A tyrosine, set in a loop with an aspartate beside it, was the most distinctive residue of the site considered here on a BLUF domain-containing protein from Brevundimonas sp. No binding was measured: every structure and outcome was a prediction.

Target sequence: MLERLVYVSTAARRQDLAGQAAAIAEEARTRNLEKGIGGALVAHDGHFVQALEGERPGLDQLLKRLEDDPRHYDLVLVDRWRVEERLFAGWAMAGVAMDAATRAGLDALIADRTLDPRPLVETLRGRAVPMSGTATYSAAAE

Starting binder, a 114-residue nanobody: QVQLVESGGGLVQVGGSLRLSCVVSGSSLRNASMGWYRQAPGKRREMVADIKFDDRTDYAGSVKGRFTISRDNAKKTSYLQMNNVKPEDTGVYYCRLLKLYEYWGQGTQVTVSS

Predicted complex (target, then binder):
């Protein structure tokens, strides 16, 4: 049974959020491939936002690990739902090429974690890129 | 199953003190903030105090200097020390744990009498 979820958490350290996200993604990539998990991770305004999809048992196990990961705190599951097909096929952990619409969606969700995250997930997928320590908005490098 | 149980509410005279406790079962406090919120009749629930996983604290302006939040991770407990209470402190006080979900206690009534 395929599911997708979104969480928001607060970075425990504010310095070099892009580098932190890259390290998290690199660590997660192998594990996600083994568990059939895909998704996207973005660091923004002192927070991590992640969309994840996969089979329920693998997602449940990953959430338990994330709850106790010392790189962040106050992890909140925004929503979790069944899906018929993958959105992040081929992405064990995508980065996100930031633009104004993506920033606006992230700002809104961070400010109100009760919002429907589905529009933001579509935006993140449309801006998916290989994760790197330089995944920033400085570039028209889309 | 995560449960939050508040205690220590009751009647207190203006200028008095009261200590609220919140015991968490079914979860560790690791990586989680705890908070105290209150709701007066006809008003929205408002933040009173928050304590982060690393013990950093934040307070509503109306209680700063009078209330102190603390936590004991080994006992899975958060405390709210309420000193020099005022009539406007009357309300139902809720404990909150932010870990995967937002968990709330049942609330405990605090009534400040003149």
């Amino acid at each position: 049974m395929l599911e997708r979820l979104v969480y928001v958490s607060t970075a425990a350290r504010r310095q070099d959020l892009a580098g932190q996200a890259a390290a998290i993604a690199e660590e997660a990539r192998t594990r996600n491939l083994e568990k059939g998990i895909g998704g996207a991770l973005v660091a923004h305004d002192g927070h991590f936002v992640q969309a994840l999809e996969g089979e329920r048992p693998g997602l449940d196990q990953l959430l338990k690990r994330l709850e106790d990961d010392p790189r962040h705190y106050d992890l909140v599951l925004v929503d979790r739902w069944r899906v018929e097909e993958r959105l992040f096929a081929g992405w064990a952990m995508a980065g996100v090429a930031m633009d104004a619409a993506t920033r606006a969606g992230l700002d809104a969700l961070i400010a109100d974690r009760t919002l429907d995250p589905r529009p933001l997930v579509e935006t993140l997928r449309g801006r998916a890129v290989p994760m790197s320590g330089t995944a920033t908005y400085s570039a028209a490098a889309e | 199953q995560v449960q939050l149980v508040e205690s220590g509410g009751g009647l207190v005279q203006v200028g008095g003190s009261l200590r609220l406790s919140c015991v968490v079962s079914g979860s560790s406090l690791r990586n989680a903030s705890m908070g105290w919120y209150r709701q007066a009749p006809g008003k929205r629930r408002e933040m009173v105090a928050d304590i982060k996983f690393d013990d950093r604290t934040d307070y509503a302006g109306s209680v700063k200097g009078r209330f102190t939040i603390s936590r004991d991770n080994a006992k899975k407990t958060s405390y709210l020390q309420m000193n020099n209470v005022k009539p406007e402190d009357t309300g139902v006080y809720y404990c909150r744990l932010l870990k995967l979900y937002e968990y709330w206690g049942q609330g405990t009534q605090v009534t400040v009498s003149s």

Residues were numbered sequentially along each chain, not by an antibody scheme. All mutations were in the binder, and each mutant was built from the best design so far. The starting design could not be placed on the target with confidence.

The first mutant carried p.Arg30Ile in CDR1 and was predicted to be a looser binder than the start. Neither the charged arginine nor the hydrophobic isoleucine gave a reliable pose, so contacts could not explain the decline. Arg30 stayed.

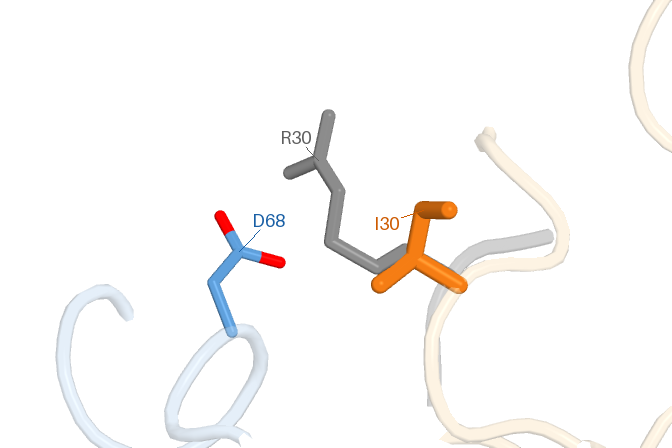
The p.Arg30Ile mutation near target Asp68, with the old side chain gray, the new one orange and target residues blue. Each close-up shows one of several predicted models, with close polar atoms joined by dashes; a bond that most other predictions lack is treated as absent in the text.

With p.Phe53Pro in CDR2, the starting design was far outperformed in predicted binding. A credible pose emerged, in which the binder's Pro53 rested against target Tyr73. Proline's compact ring suits an aromatic face and restricts the backbone, so it may have shaped the loop to fit where phenylalanine could not. This became the best design so far.

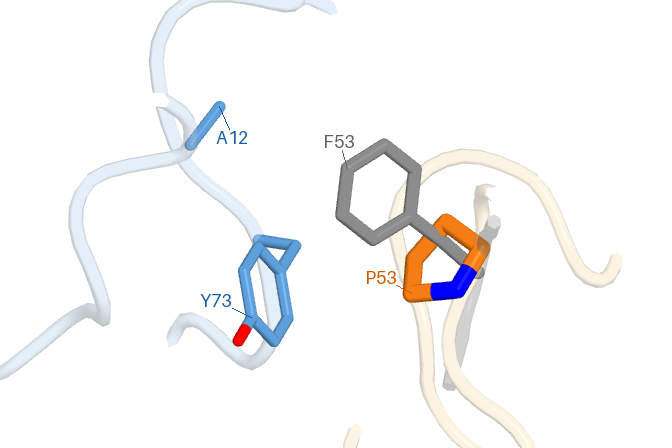
The p.Phe53Pro mutation with target Ala12 and Tyr73.

For p.Leu98Lys in CDR3, the computed verdict was favorable. Like leucine, lysine lay against target Asp74 and Val76, and the binder's Ser33 gained packing on target Tyr73. The new positive charge sat close to target Arg113, normally a liability. Perhaps the long hydrocarbon stem preserved the packing while the amine suited the acidic Asp74, although no salt bridge was seen. Lys98 was carried forward.

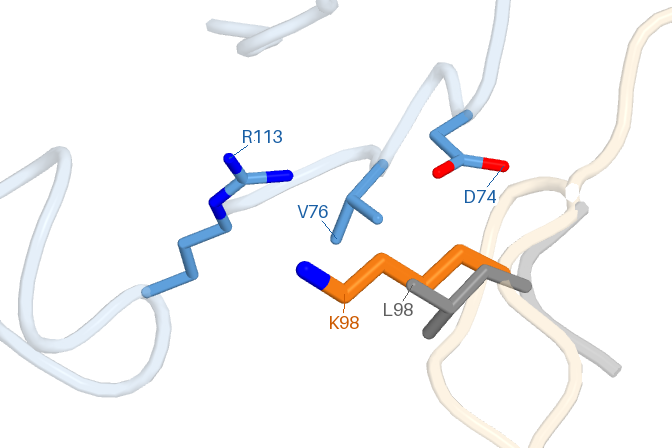
The p.Leu98Lys mutation with target Asp74, Val76 and Arg113.

With p.Leu100Gln in CDR3, the binder was expected to bind far worse. Leucine had packed against target Glu67 and Leu77 while its backbone hydrogen-bonded to the target's strand at Leu75 and Leu77. Glutamine kept the backbone bonds but lost the packing, and the binder's Ser33 no longer packed on target Tyr73. Backbone pairing apparently needed the support of a hydrophobic side chain. Leu100 was retained.

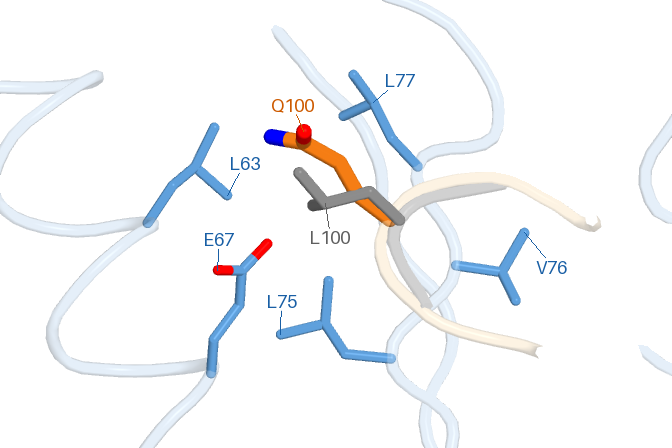
The p.Leu100Gln mutation with target Leu63, Glu67, Leu75, Val76 and Leu77.

The CDR2 mutation p.Asp55Gly was predicted to leave affinity about where it was. Neither residue made lasting contact with the target, which probably explained why removing a charged side chain mattered so little. It was not adopted.

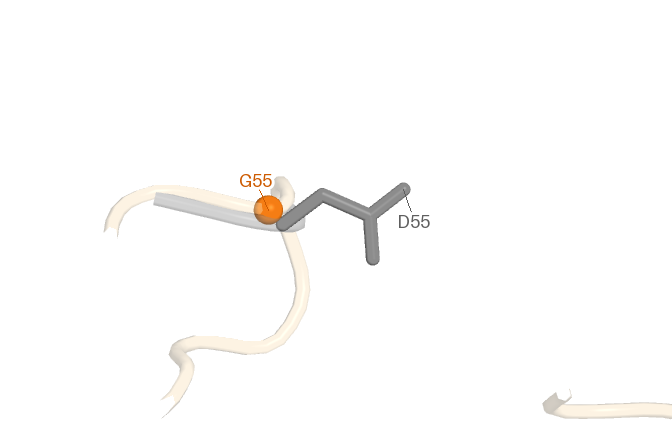
The p.Asp55Gly mutation, with no target residue close enough to be drawn.

The next mutant, p.Ala32Ser in CDR1, was modelled as about as tight a binder as the best design so far. Both small residues only grazed target Tyr73 and Asp74, and the added hydroxyl found no evident partner. Ala32 remained in place.

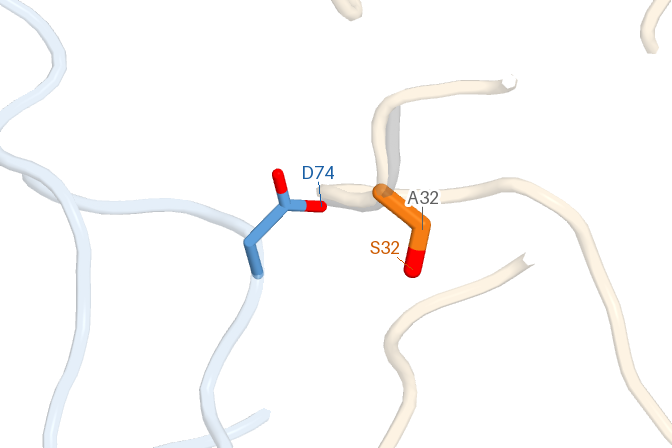
The p.Ala32Ser mutation with target Asp74.

When p.Ser33Asn was introduced in CDR1, the best design so far remained by far the better predicted binder. Serine had nestled against target Tyr73 and hydrogen-bonded to Asp74 through both side chain and backbone. With asparagine, the complex could no longer be modelled confidently. The amide could also donate hydrogen bonds, but its size or geometry presumably did not fit. Ser33 was kept.

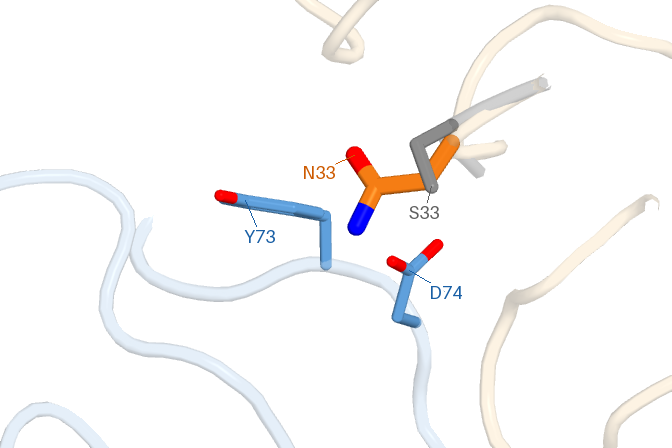
The p.Ser33Asn mutant laid onto the earlier design's pose, with target Tyr73 and Asp74.

For p.Arg30Lys, the predicted verdict was neutral. Arginine had only brushed target Asp68, whereas lysine formed a salt bridge with it. Such a pair can be worth little if it must compete with water, which may have been the case here. The best design so far was unchanged.

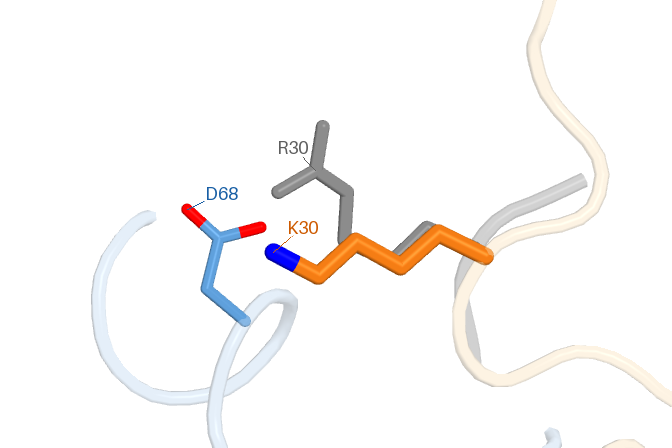
The p.Arg30Lys mutation with target Asp68.

With p.Ser33Gly, the binder was expected to bind far worse. Glycine had no side chain to replace serine's packing on target Tyr73 or its hydroxyl bond to Asp74, and no dependable pose was found. Together with the asparagine result, this suggested that smallness alone was not enough and that the hydroxyl's placement mattered. The mutation was dropped.

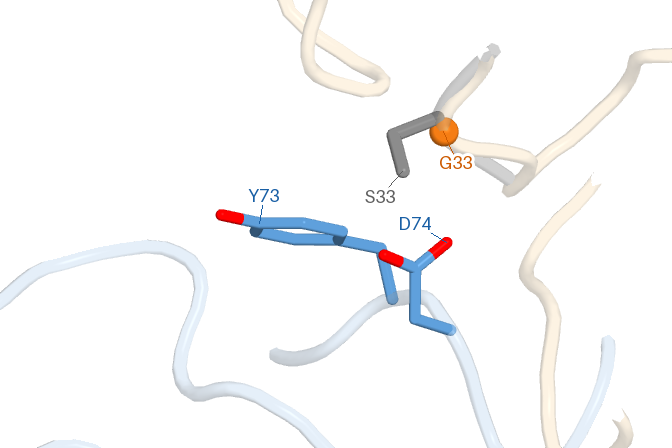
The p.Ser33Gly mutant laid onto the earlier design's pose, with target Tyr73 and Asp74.

The combination of p.Arg30Leu in CDR1 with p.Arg96Lys and p.Lys98Val in CDR3 was predicted to reduce affinity. Leu30 packed against target Asp68 more fully than arginine had, while Lys96 lost arginine's faint contact with target Asp74. Val98 kept the packing on Asp74 and removed the like charge near target Arg113, but no longer reached target Val76. Elsewhere, the binder's Arg56 gained a hydrogen bond to target Tyr73, and its Ser33 lost packing on that ring. The lost packing may have outweighed the gains, but no single mutation could be blamed. None was kept.

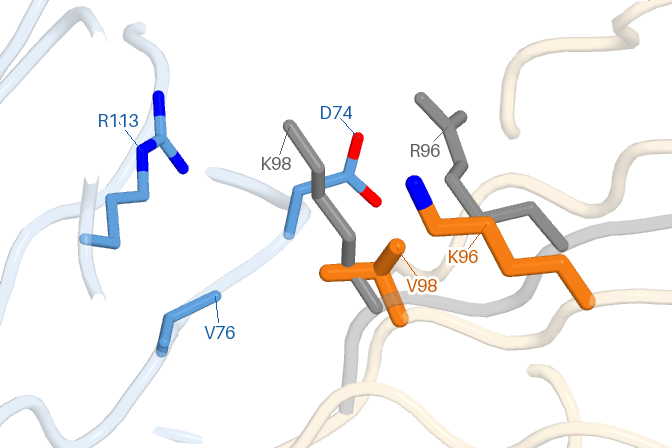
The p.Lys98Val and p.Arg96Lys mutations with target Asp74, Val76 and Arg113.

A mutant combining p.Arg30Lys, p.Ala32Ser and, in CDR3, p.Glu102Val was predicted to be a tighter binder than the best design so far. Lys30 only skimmed target Asp68 this time, without the salt bridge, and Ser32 remained in light contact with target Tyr73 and Asp74. Glu102 had made no persistent contact, whereas Val102 packed against target Val76, a natural hydrophobic pairing. The other two mutations had each been neutral alone, making valine the likeliest contributor, though it was never tested by itself. All three were carried forward.

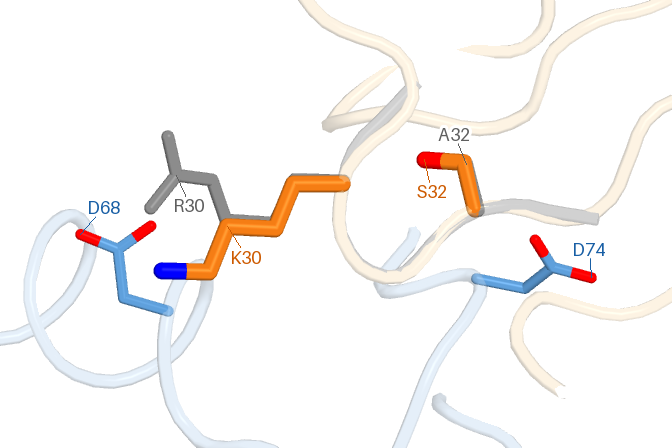
The p.Ala32Ser and p.Arg30Lys mutations with target Asp68 and Asp74.

With p.Leu100Asp, the best design so far stayed far ahead in predicted binding. Aspartate lost leucine's packing on target Glu67 and the backbone bond to Leu75, keeping the one to Leu77. The binder's Asn31 also lost its packing on target Tyr73 and its hydrogen bond to the backbone of Asp69. As with glutamine, a polar group seemed a poor substitute for leucine, and a negative charge near Glu67 may have added repulsion. Leu100 stayed.

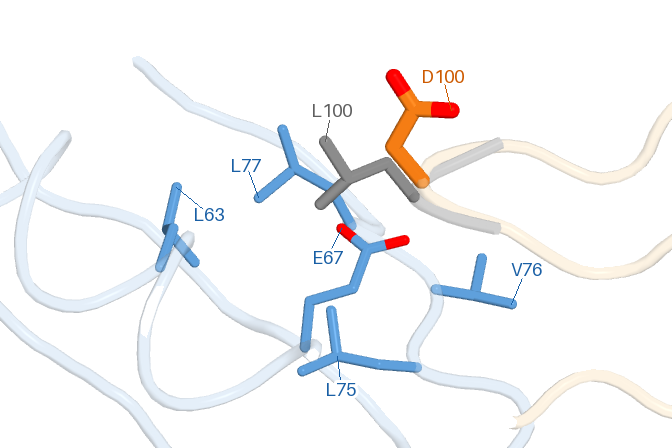
The p.Leu100Asp mutation with target Leu63, Glu67, Leu75, Val76 and Leu77.

For p.Ser33Arg, the computed verdict was strongly unfavorable. Serine's contacts with target Tyr73 and Asp74 gave way to an uncertain pose. Arginine might in principle have paired with the aspartate, but it was probably too long for a space that seemed to require serine's short hydroxyl. It was discarded.

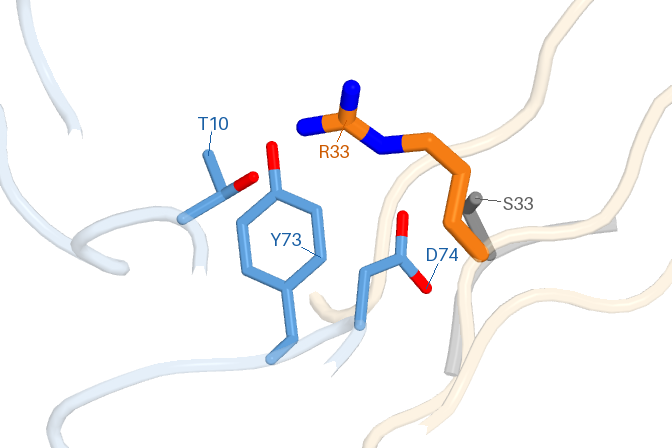
The p.Ser33Arg mutant laid onto the earlier design's pose, with target Thr10, Tyr73 and Asp74.

With p.Ser32His, the binder was expected to bind far worse. Serine had scarcely touched target Tyr73 and Asp74, yet histidine left no convincing pose. Since alanine and serine had been interchangeable, the likely constraint was room, with the ring crowding the interface or distorting CDR1. Ser32 was retained.

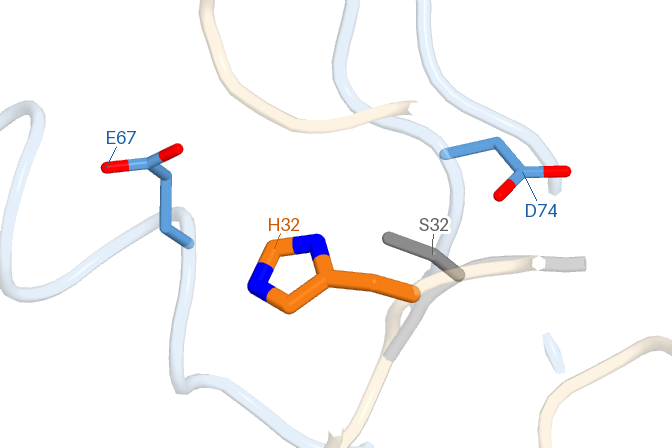
The p.Ser32His mutation with target Glu67 and Asp74.

The CDR3 mutation p.Lys99Phe was predicted to reduce affinity sharply. Both residues made only glancing contact with target Glu67 and Leu75, and the binder's Asn31 lost its hydrogen bond to the backbone of target Asp69. The contacts did not fully explain so large a drop, though losing a positive charge near Glu67 could have contributed. Lys99 was kept.

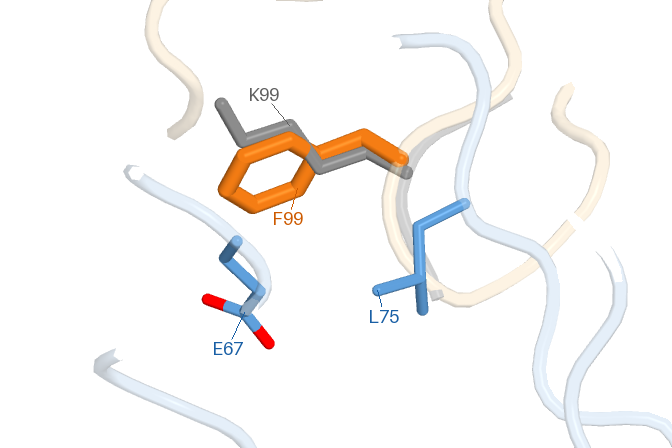
The p.Lys99Phe mutation with target Glu67 and Leu75.

The best design overall carried p.Arg30Lys, p.Ala32Ser, p.Phe53Pro, p.Leu98Lys and p.Glu102Val. It had a confidently modelled interface and was predicted to bind far better than the start.

Final sequence: QVQLVESGGGLVQVGGSLRLSCVVSGSSLKNSSMGWYRQAPGKRREMVADIKPDDRTDYAGSVKGRFTISRDNAKKTSYLQMNNVKPEDTGVYYCRLKKLYVYWGQGTQVTVSS

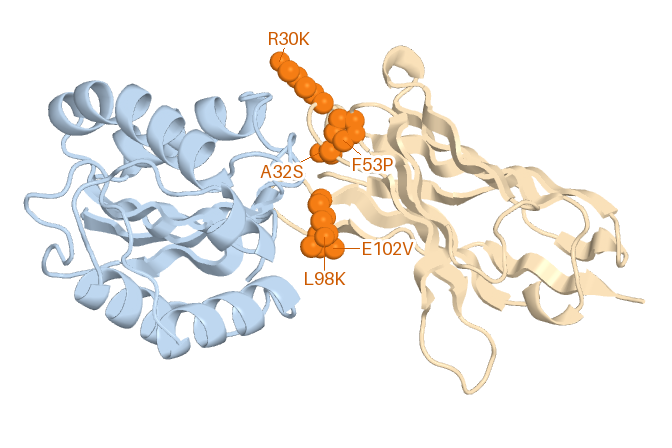
The final complex, with the target pale blue, the binder pale orange and side chains that differ from the start as orange spheres.

The predictions favored a binder that surrounded target Tyr73 and Asp74 and paired with the adjoining strand. The binder's Asn31, Ser33, Lys52 and Pro53 packed on the tyrosine, with compact proline much preferred to phenylalanine. Asn31, which was never varied, also hydrogen-bonded to the target's backbone at Glu67, Asp68, Asp69 and Asp74. Binder position 33 called for serine's short hydroxyl, and position 32 for a small side chain. In CDR3, the models favored a long lysine at 98 across target Asp74 and Val76, lysine over phenylalanine at 99, hydrophobic leucine at 100 supporting the backbone pairing, and probably valine at 102 against target Val76. They argued against bulk at 32, larger or absent side chains at 33, and polar or acidic residues at 100, and gave little reward for a salt bridge from position 30.